Designing an antibody Fv against CorA

A loop tyrosine, with a lysine on one side and a proline on the other, marks our site on the magnesium and cobalt transport protein CorA from Paenibacillaceae. The site spans this loop and nearby helices.

The target sequence is: MERTPKERLCWLLRLYKDKEIEAETFCDEFHLTYNHDLDDKLTETERVLFREIAAVAARFSPFEEDHQKYPGVYFTTEDVERVVERGMLDDSFFF

The starting Fv is: VH: QVQLVQSGAEVKKPGASVKVSCKAFGYTFTRYDMHWVRQAPGQGLEWVGWIKLDRGFTNYAQKFQGRVTMTRDTSISTAYMELSRLRSDDTAVYYCARAPYRSPVFEIWGQGTMVTVSS VL: DIQMTQSPSSVSASVGDRVTIACRASESFDDLANWYQQRPGKAPQLLIYANNKLESGVPSRFSGSGSGTDFTLTINSLQPEDFATYYCQQRDAYTITFGGGTKLEIK

Computed backbone of the complex, before any changes:
């Protein structure tokens, strides 16, 4: 599958919104694509949005032990859902 | 008990390679990430890179791209850092450090491995 | 890359003194700061995580504060075991950046 990095980020957002992947997979793949593969072909709006989602994804843990041991370090599944929902209010990412 | 035990000190000539090991005890090895940090004599801490132990994915500091390789052997709970084309300014103590899942909180450190590069 | 500037680079103080160490990022990292203590000849040890939270077993005389680009570590009423080097740390994407260190010496 030959997606550009931006197309891959949008595809991951759609998969997560449509519940085709779980938060752990979404956060891992989004963070990898955002930080390793992404080039500078983003609009300012896209850059701000992807940065915000990437910041939440970077601190997500699926392990309850991590949340208990390090309060204030991690985001929950609900936090990931919330940041994706905020980002998807821009209809341009649904296409 | 939870600990990280590193391989012993190394003395190398310029141009050689060194491979430092870091063996984990007392916890599920692949549950955590492993970072490598070095410290030249009398200097501060310098991050070298990290490896995601469950998938083997790596990310290296720009300065080390093309010279460092981080690997792991999950069957013996051991992480490795190999640095090639050594120079005298690679002389440092090299630490492995455990971090919880996708966090830069270096909660447990190995004892350090002195690597001396001299002509 | 985002740089971390740590000040002072060294400080001489007496037992019982209050010391404040500053760490400034060249721009916001969108992540949390951590602090490490390193005693001579030893590996670093986690002291403070998430800007201001004490690691288990760390005495309450240590405190962290700050957000954005400016972070501080404060030691109230220095003890002999506190004479060490202190490093701040932050993450920018995958890249980990340490401050240059602050060596705290006995007067």
């Amino acid at each position: 599958m030959e997606r550009t990095p931006k197309e891959r980020l949008c595809w991951l957002l759609r998969l997560y919104k449509d519940k085709e992947i779980e938060a752990e997979t979404f956060c891992d793949e989004f963070h990898l694509t955002y930080n390793h593969d992404l080039d500078d072909k983003l609009t300012e709006t896209e850059r701000v949005l992807f940065r915000e989602i990437a910041a939440v994804a970077a601190r997500f843990s699926p392990f309850e032990e991590d949340h208990q041991k390090y309060p204030g370090v991690y985001f929950t599944t609900e936090d990931v859902e919330r940041v994706v929902e905020r980002g998807m209010l821009d209809d341009s990412f649904f296409f | 008990q939870v600990q990280l035990v590193q391989s012993g000190a190394e003395v190398k000539k310029p141009g050689a390679s060194v491979k430092v090991s870091c063996k984990a005890f007392g916890y599920t090895f692949t549950r955590y990430d492993m970072h490598w940090v070095r410290q030249a004599p009398g200097q501060g801490l310098e991050w070298v890179g990290w490896i995601k132990l469950d998938r083997g994915f790596t990310n290296y500091a720009q300065k080390f791209q093309g010279r460092v390789t981080m690997t792991r052997d999950t069957s013996i709970s051991t992480a490795y850092m190999e640095l090639s084309r050594l120079r005298s300014d690679d002389t440092a103590v090299y630490y492995c450090a455990r971090a919880p899942y996708r966090s830069p909180v270096f909660e447990i450190w190995g004892q350090g491995t002195m690597v001396t590069v001299s002509s | 890359d985002i740089q971390m500037t740590q000040s002072p680079s060294s400080v001489s103080a007496s037992v019982g003194d209050r010391v404040t160490i500053a760490c400034r990022a060249s721009e916001s990292f969108d992540d949390l700061a951590n602090w490490y203590q390193q005693r001579p000849g030893k590996a670093p040890q986690l002291l403070i995580y998430a800007n201001n939270k004490l690691e288990s077993g760390v005495p309450s005389r240590f405190s962290g504060s700050g957000s954005g680009t400016d972070f501080t570590l404060t030691i109230n009423s220095l003890q002999p075991e506190d004479f060490a080097t202190y490093y701040c740390q932050q993450r920018d994407a995958y890249t980990i950046t340490f401050g240059g260190g602050t060596k705290l010496e006995i007067k």

All structures and outcomes here come from computation, and none from experiment. Numbering is sequential along each chain. Binder residues are marked heavy or light, and unmarked residues belong to CorA, including that tyrosine, Tyr70. Each candidate is built on and compared with the baseline, the best design so far.

First, heavy Y32F/F57I with light R91Q: gain, loss, or wash? A predicted loss. In CDR-H2, heavy Phe57 lies against Leu32 and His36, whereas isoleucine only grazes Leu32. Light Gln91 lacks the arginine's hydrogen bond to the Ala58 backbone, and heavy Phe32 loses a faint contact with Glu65. Any of these could contribute.

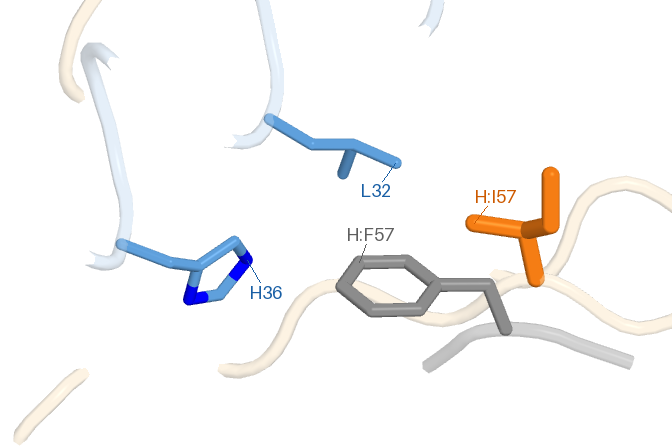
Heavy F57I beside Leu32 and His36, with the old side chain gray, the new one orange and target residues blue. The close-ups each come from a single predicted structure, whose polar contacts are dashed; the discussion ignores those that don't recur across predictions.

Is binding preserved, improved, or reduced following heavy Y32I/Y101L/R102K? Reduced, in the model. In CDR-H3, heavy Leu101 keeps the backbone hydrogen bond to Tyr74 but loses the ring's contact with Ser61, Pro62 and Phe63. Heavy Lys102 still pairs with Asp28 but drops arginine's bond to His31, and heavy Ile32 makes no lasting contact.

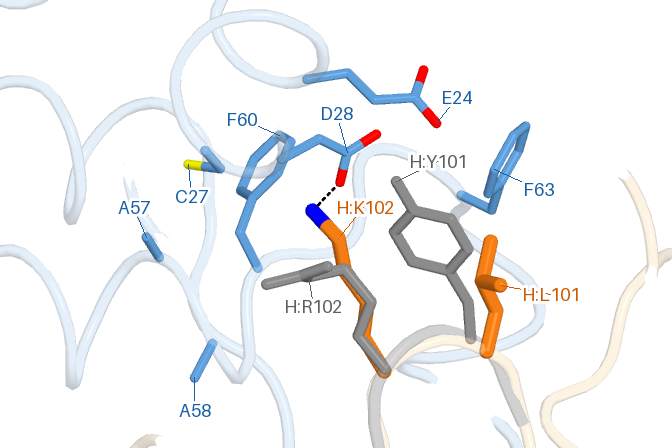
Heavy Y101L/R102K near Asp28, Phe60 and Phe63.

Were the binder to carry heavy F57I/Y101S, how would it fare? Likely on par with the baseline, which stays. Heavy Ile57 holds Leu32 without His36, and heavy Ser101 merely brushes the target loop, while heavy Lys52 gains contact with Asp28. Neither aromatic ring seems essential.

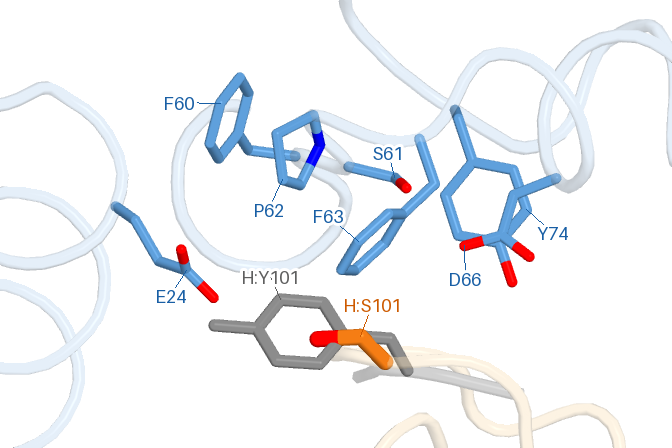
Heavy Y101S near Ser61, Pro62, Phe63 and Tyr74.

Should we expect heavy E107D with light R91G to leave binding intact, or change it? The prediction is a change for the worse. The shorter heavy Asp107 keeps its hold on Tyr70 but loses the salt bridge to Lys69. Light Gly91, with no side chain, gives up the bond to Ala58.

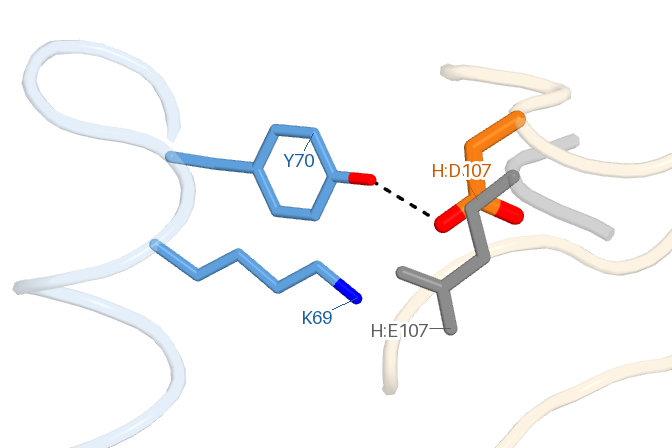
Heavy E107D beside Lys69 and Tyr70.

A quick check on heavy D54S/F57I/V105L: gain, loss, or wash? A computed wash, so none is kept. Heavy Leu105 reaches Val73 as well as the Tyr70 that valine met, while heavy Ile57 loses His36, and the effects may cancel. Heavy position 54 has no stable contact either way.

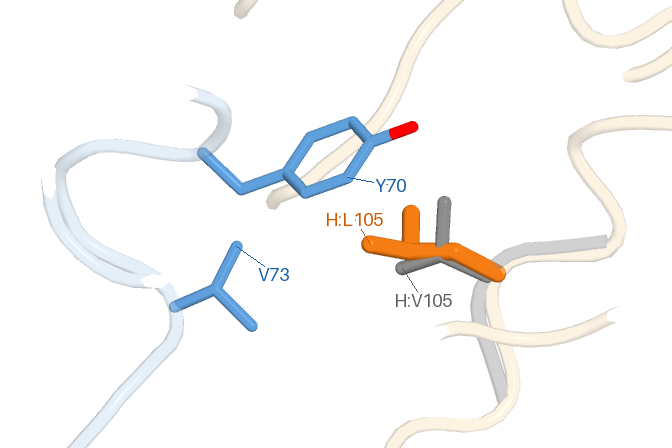
Heavy V105L beside Tyr70 and Val73.

Does heavy Y32R with light Y94D preserve, improve, or reduce binding? It is predicted to reduce it. Heavy Arg32 gains salt bridges to Glu65 and Asp66. In CDR-L3, however, light Asp94 stays by His31, Asn35 and His36 but loses the tyrosine's packing and backbone hydrogen bond with Leu32. The new charge pairs may not repay the loss of a broad ring.

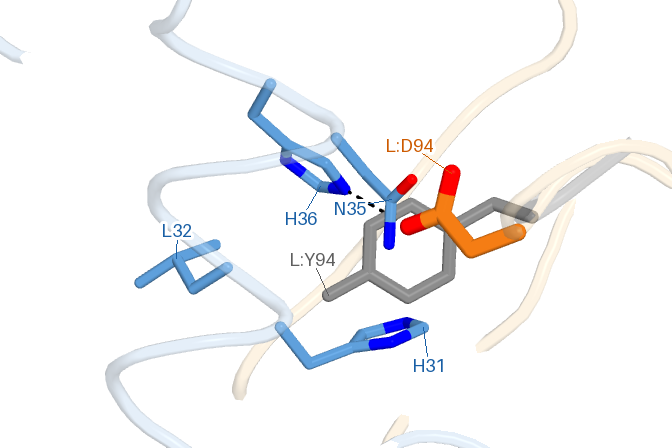
Light Y94D among His31, Leu32, Asn35 and His36.

How would a candidate carrying heavy Y101F/E107Q fare? Likely worse than the baseline. Heavy Phe101 retains the tyrosine's contacts and adds Glu24. Heavy Gln107 still bonds to Tyr70, but a neutral amide cannot form the Lys69 salt bridge. Losing that bridge again accompanies a decline, which suggests that it matters.

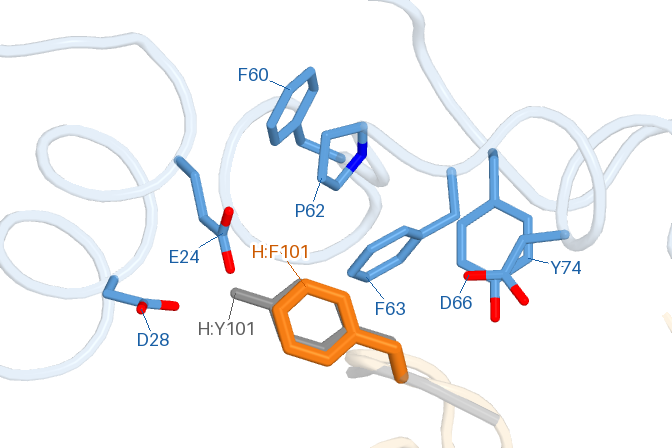
Heavy Y101F near Glu24, Pro62, Phe63 and Tyr74.

Should heavy Y101A/V105L leave binding intact, or change it? Change it for the better, by prediction, and this candidate becomes the baseline. Heavy Leu105 spans Tyr70 and Val73, a nonpolar surface suited to leucine, while heavy Ala101 only skims Phe60 and Tyr74. Heavy Lys52 now rests on Asp28 and light Arg91 on Ala58, so removing the ring may let the Fv settle differently.

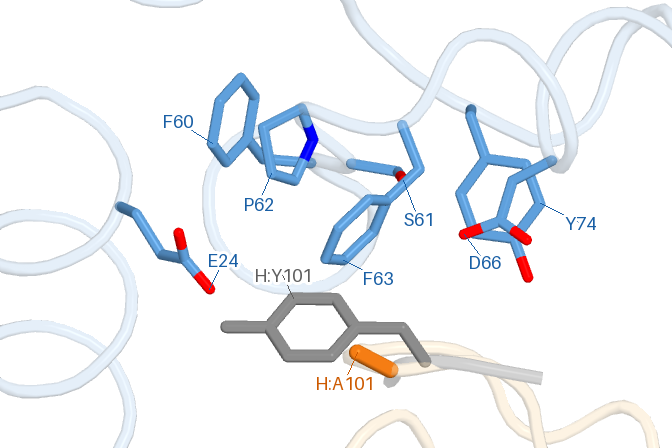
Heavy Y101A near Phe60, Ser61, Phe63 and Tyr74.

Now light R91Q/A93L: gain, loss, or wash? A predicted gain, and both replacements are carried forward. Where alanine hardly met the target, light Leu93 nestles against Tyr34, Arg51, Ala54 and Ala55. Burying leucine against these helices plausibly outweighs the Ala58 bond lost with light Arg91. Glutamine also removes a positive charge close to Arg59.

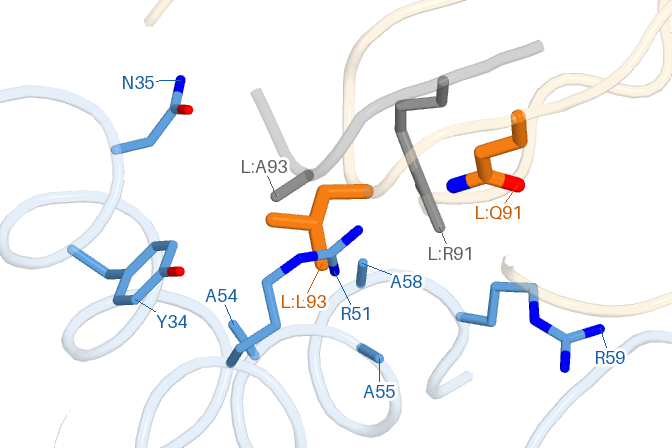
Light R91Q/A93L among Tyr34, Arg51, Ala54, Ala55, Ala58 and Arg59.

Is binding preserved, improved, or reduced after heavy F57P/L105G with light Y94S? Greatly reduced, in the model. Heavy Gly105 abandons Tyr70 and Val73, light Ser94 keeps Asn35 but loses His31 and Ala58, and heavy Pro57 loses Asp28. Smaller side chains thin the interface at loop and helices together.

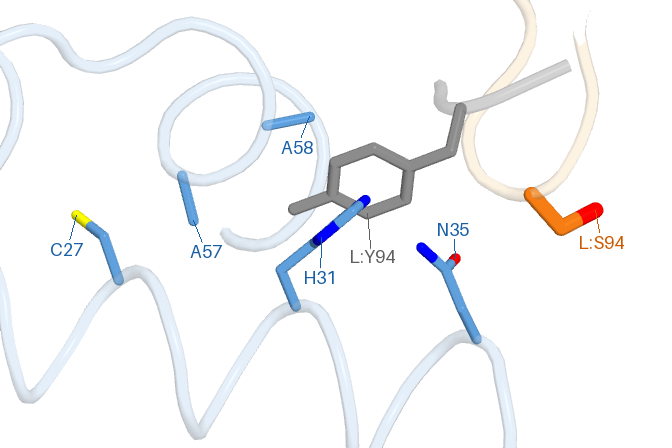
Light Y94S near His31, Asn35 and Ala58.

Were the binder to carry heavy S103D/L105F, how would it compare? Likely worse than the baseline. Heavy Phe105 meets the same partners as leucine, but heavy Asp103 loses serine's contact with Tyr74. Light Tyr49 and light Glu55 also let go of Pro71 and Tyr70, so the added charge or bulk may disturb the fit along this loop.

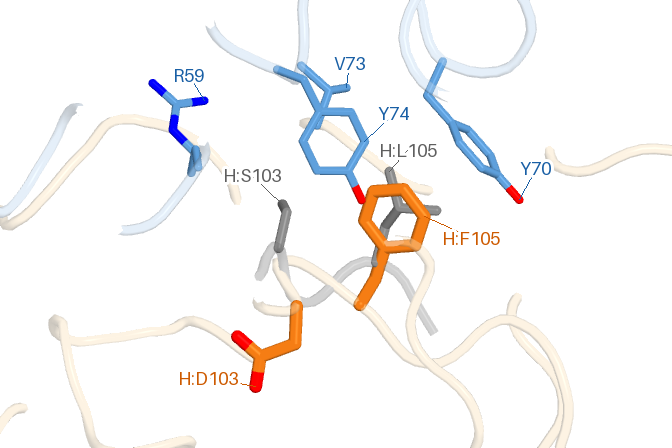
Heavy S103D/L105F near Arg59, Tyr70, Val73 and Tyr74.

Should we expect heavy R55H/N59S with light A50Y to leave binding intact? No, predicted binding is far worse. In the baseline, heavy Arg55 pairs with Asp28 and Glu29, heavy Asn59 bonds to Asn35, and light Ala50 just reaches Val73. The candidate cannot be placed reliably on CorA, so we have no new contacts to explain the result.

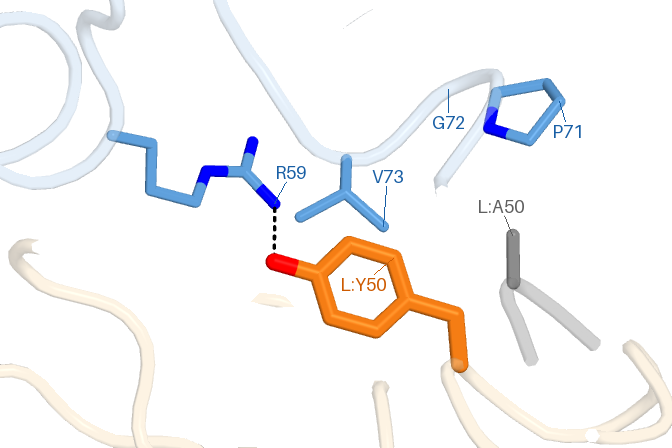
Light A50Y near Arg59, Pro71, Gly72 and Val73.

Consider heavy L105M with light F29Q/D30Y: gain, loss, or wash? A large predicted loss. Heavy Met105 still covers Tyr70 and Val73, light Gln29 still meets Arg51, and light Tyr30 trades a faint touch on Arg59 for Ala55 and Ala58. These contacts explain little, although hydrogen bonds to Asn35 and Tyr70 vanish elsewhere.

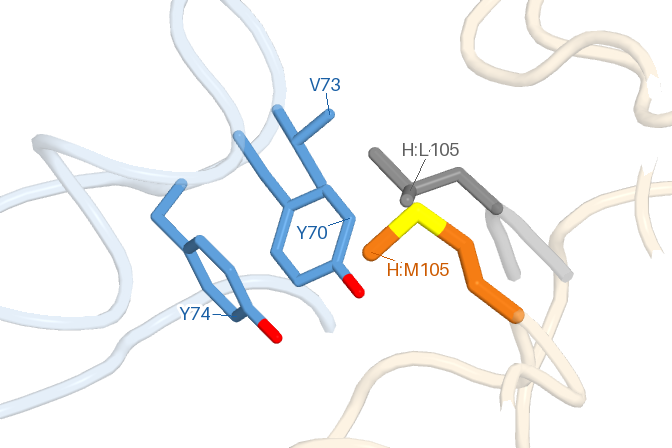
Heavy L105M beside Tyr70, Val73 and Tyr74.

Does heavy F57I/A101S/P104D preserve, improve, or reduce binding? It is expected to preserve it, and the baseline stands. Heavy Asp104 forms a salt bridge to Arg59 where proline had no firm contact, heavy Ser101 meets Phe63, and heavy Ile57 loses Asp28. An added charge pair need not bring a net gain.

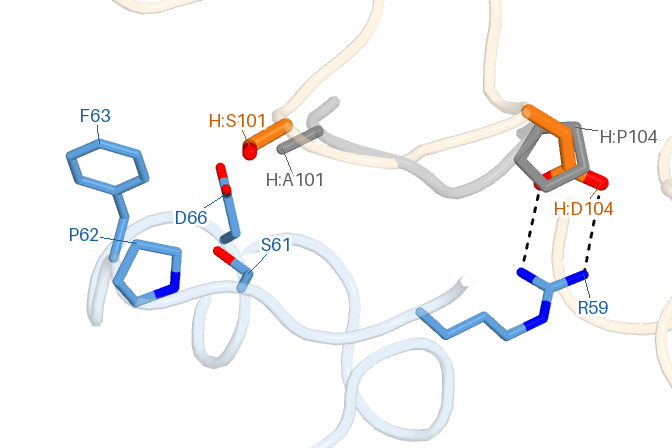
Heavy A101S/P104D near Arg59, Ser61 and Phe63.

How would the binder fare with heavy S103L and light K53M? Likely far worse than the baseline. Heavy Leu103 reaches beyond Tyr74 to Arg59 and Val73, but heavy Leu105 loses Val73, as though the leucines compete for room. Light Met53 also gives up lysine's contact with Pro71.

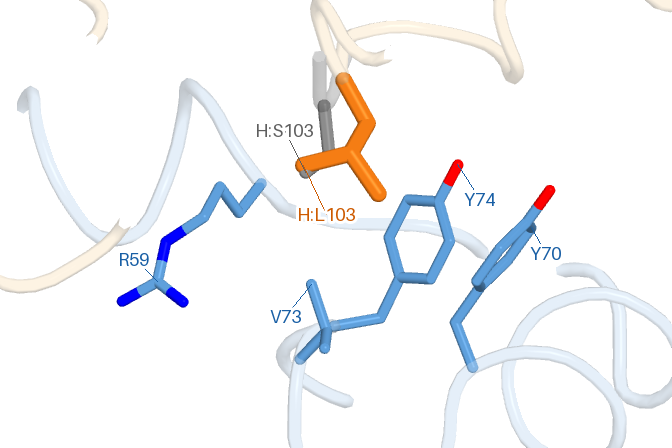
Heavy S103L among Arg59, Tyr70, Val73 and Tyr74.

Should heavy D54S/F57I with light D92Y leave binding intact, or change it? The prediction is a change for the better, giving a new baseline. Heavy Ser54 removes a negative charge near Glu24, and heavy Ile57 keeps Asp28 and Leu32. Light Tyr92 swaps a salt bridge with Arg51 for a hydrogen bond, while light Tyr94 gains packing and a backbone bond with Ala54. Less repulsion and a better seated CDR-L3 may both help.

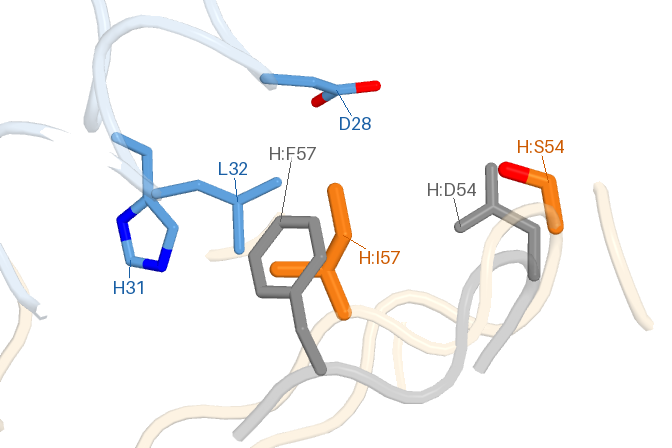
Heavy D54S/F57I near Asp28, His31 and Leu32.

A quick check on heavy A101Y with light Q91R: gain, loss, or wash? A large computed loss. Heavy Tyr101 regains Pro62, Phe63 and Tyr74, and light Arg91 bonds to Ala58 again. Yet heavy Pro100 loses Tyr74, heavy Asn59 loses His31, and light Tyr49 loses its bond to the Lys69 backbone. The restored side chains may make their contacts at the expense of the wider fit.

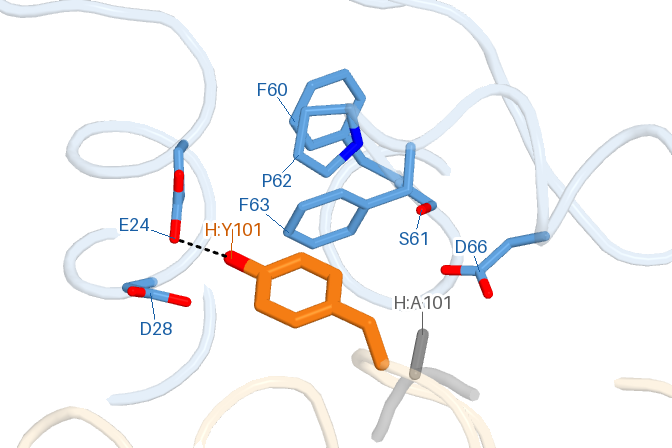
Heavy A101Y near Glu24, Ser61, Pro62 and Phe63.

The best design therefore carries heavy D54S/F57I/Y101A/V105L and light R91Q/D92Y/A93L. Its interface is modelled with confidence, and it is predicted to bind far better than the start.

Its sequence is: VH: QVQLVQSGAEVKKPGASVKVSCKAFGYTFTRYDMHWVRQAPGQGLEWVGWIKLSRGITNYAQKFQGRVTMTRDTSISTAYMELSRLRSDDTAVYYCARAPARSPLFEIWGQGTMVTVSS VL: DIQMTQSPSSVSASVGDRVTIACRASESFDDLANWYQQRPGKAPQLLIYANNKLESGVPSRFSGSGSGTDFTLTINSLQPEDFATYYCQQQYLYTITFGGGTKLEIK

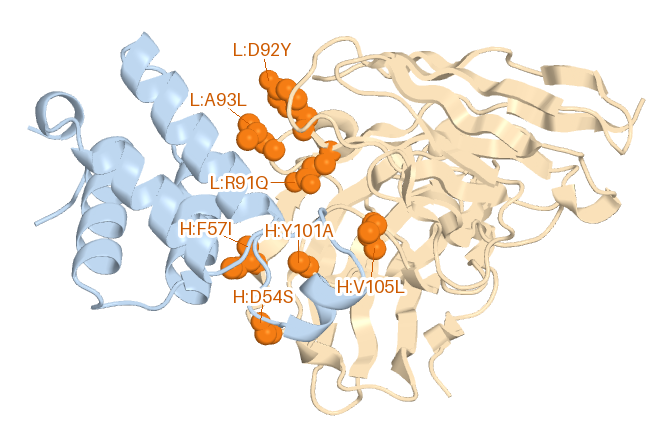
The whole final complex, with the target pale blue, the binder pale orange and the side chains that differ from the start as orange spheres.

So what does CorA want from a binder? Replacements always came in groups, so each preference is an inference. The predictions favor leucine at heavy 105, over Tyr70 and Val73, and at light 93, against Tyr34, Ala54 and Ala55. They favor a broad tyrosine at light 94, small side chains at heavy 101 and 103, and, in this setting, neutral ones at heavy 54 and light 91 and 92. Heavy 57 accepts phenylalanine or isoleucine against Leu32. Around this packing sit matched charges: heavy Glu107 with Lys69, heavy Arg31 with Glu65 and Asp66, and heavy Lys52, Arg55 and Arg102 with the target's Asp28.

The predictions discourage shortening or neutralizing heavy Glu107, removing the ring of light Tyr94, adding bulk or charge at heavy 103, and trading heavy Leu105 for glycine, phenylalanine or methionine. They also caution against a larger side chain that gains contacts while its neighbors lose theirs.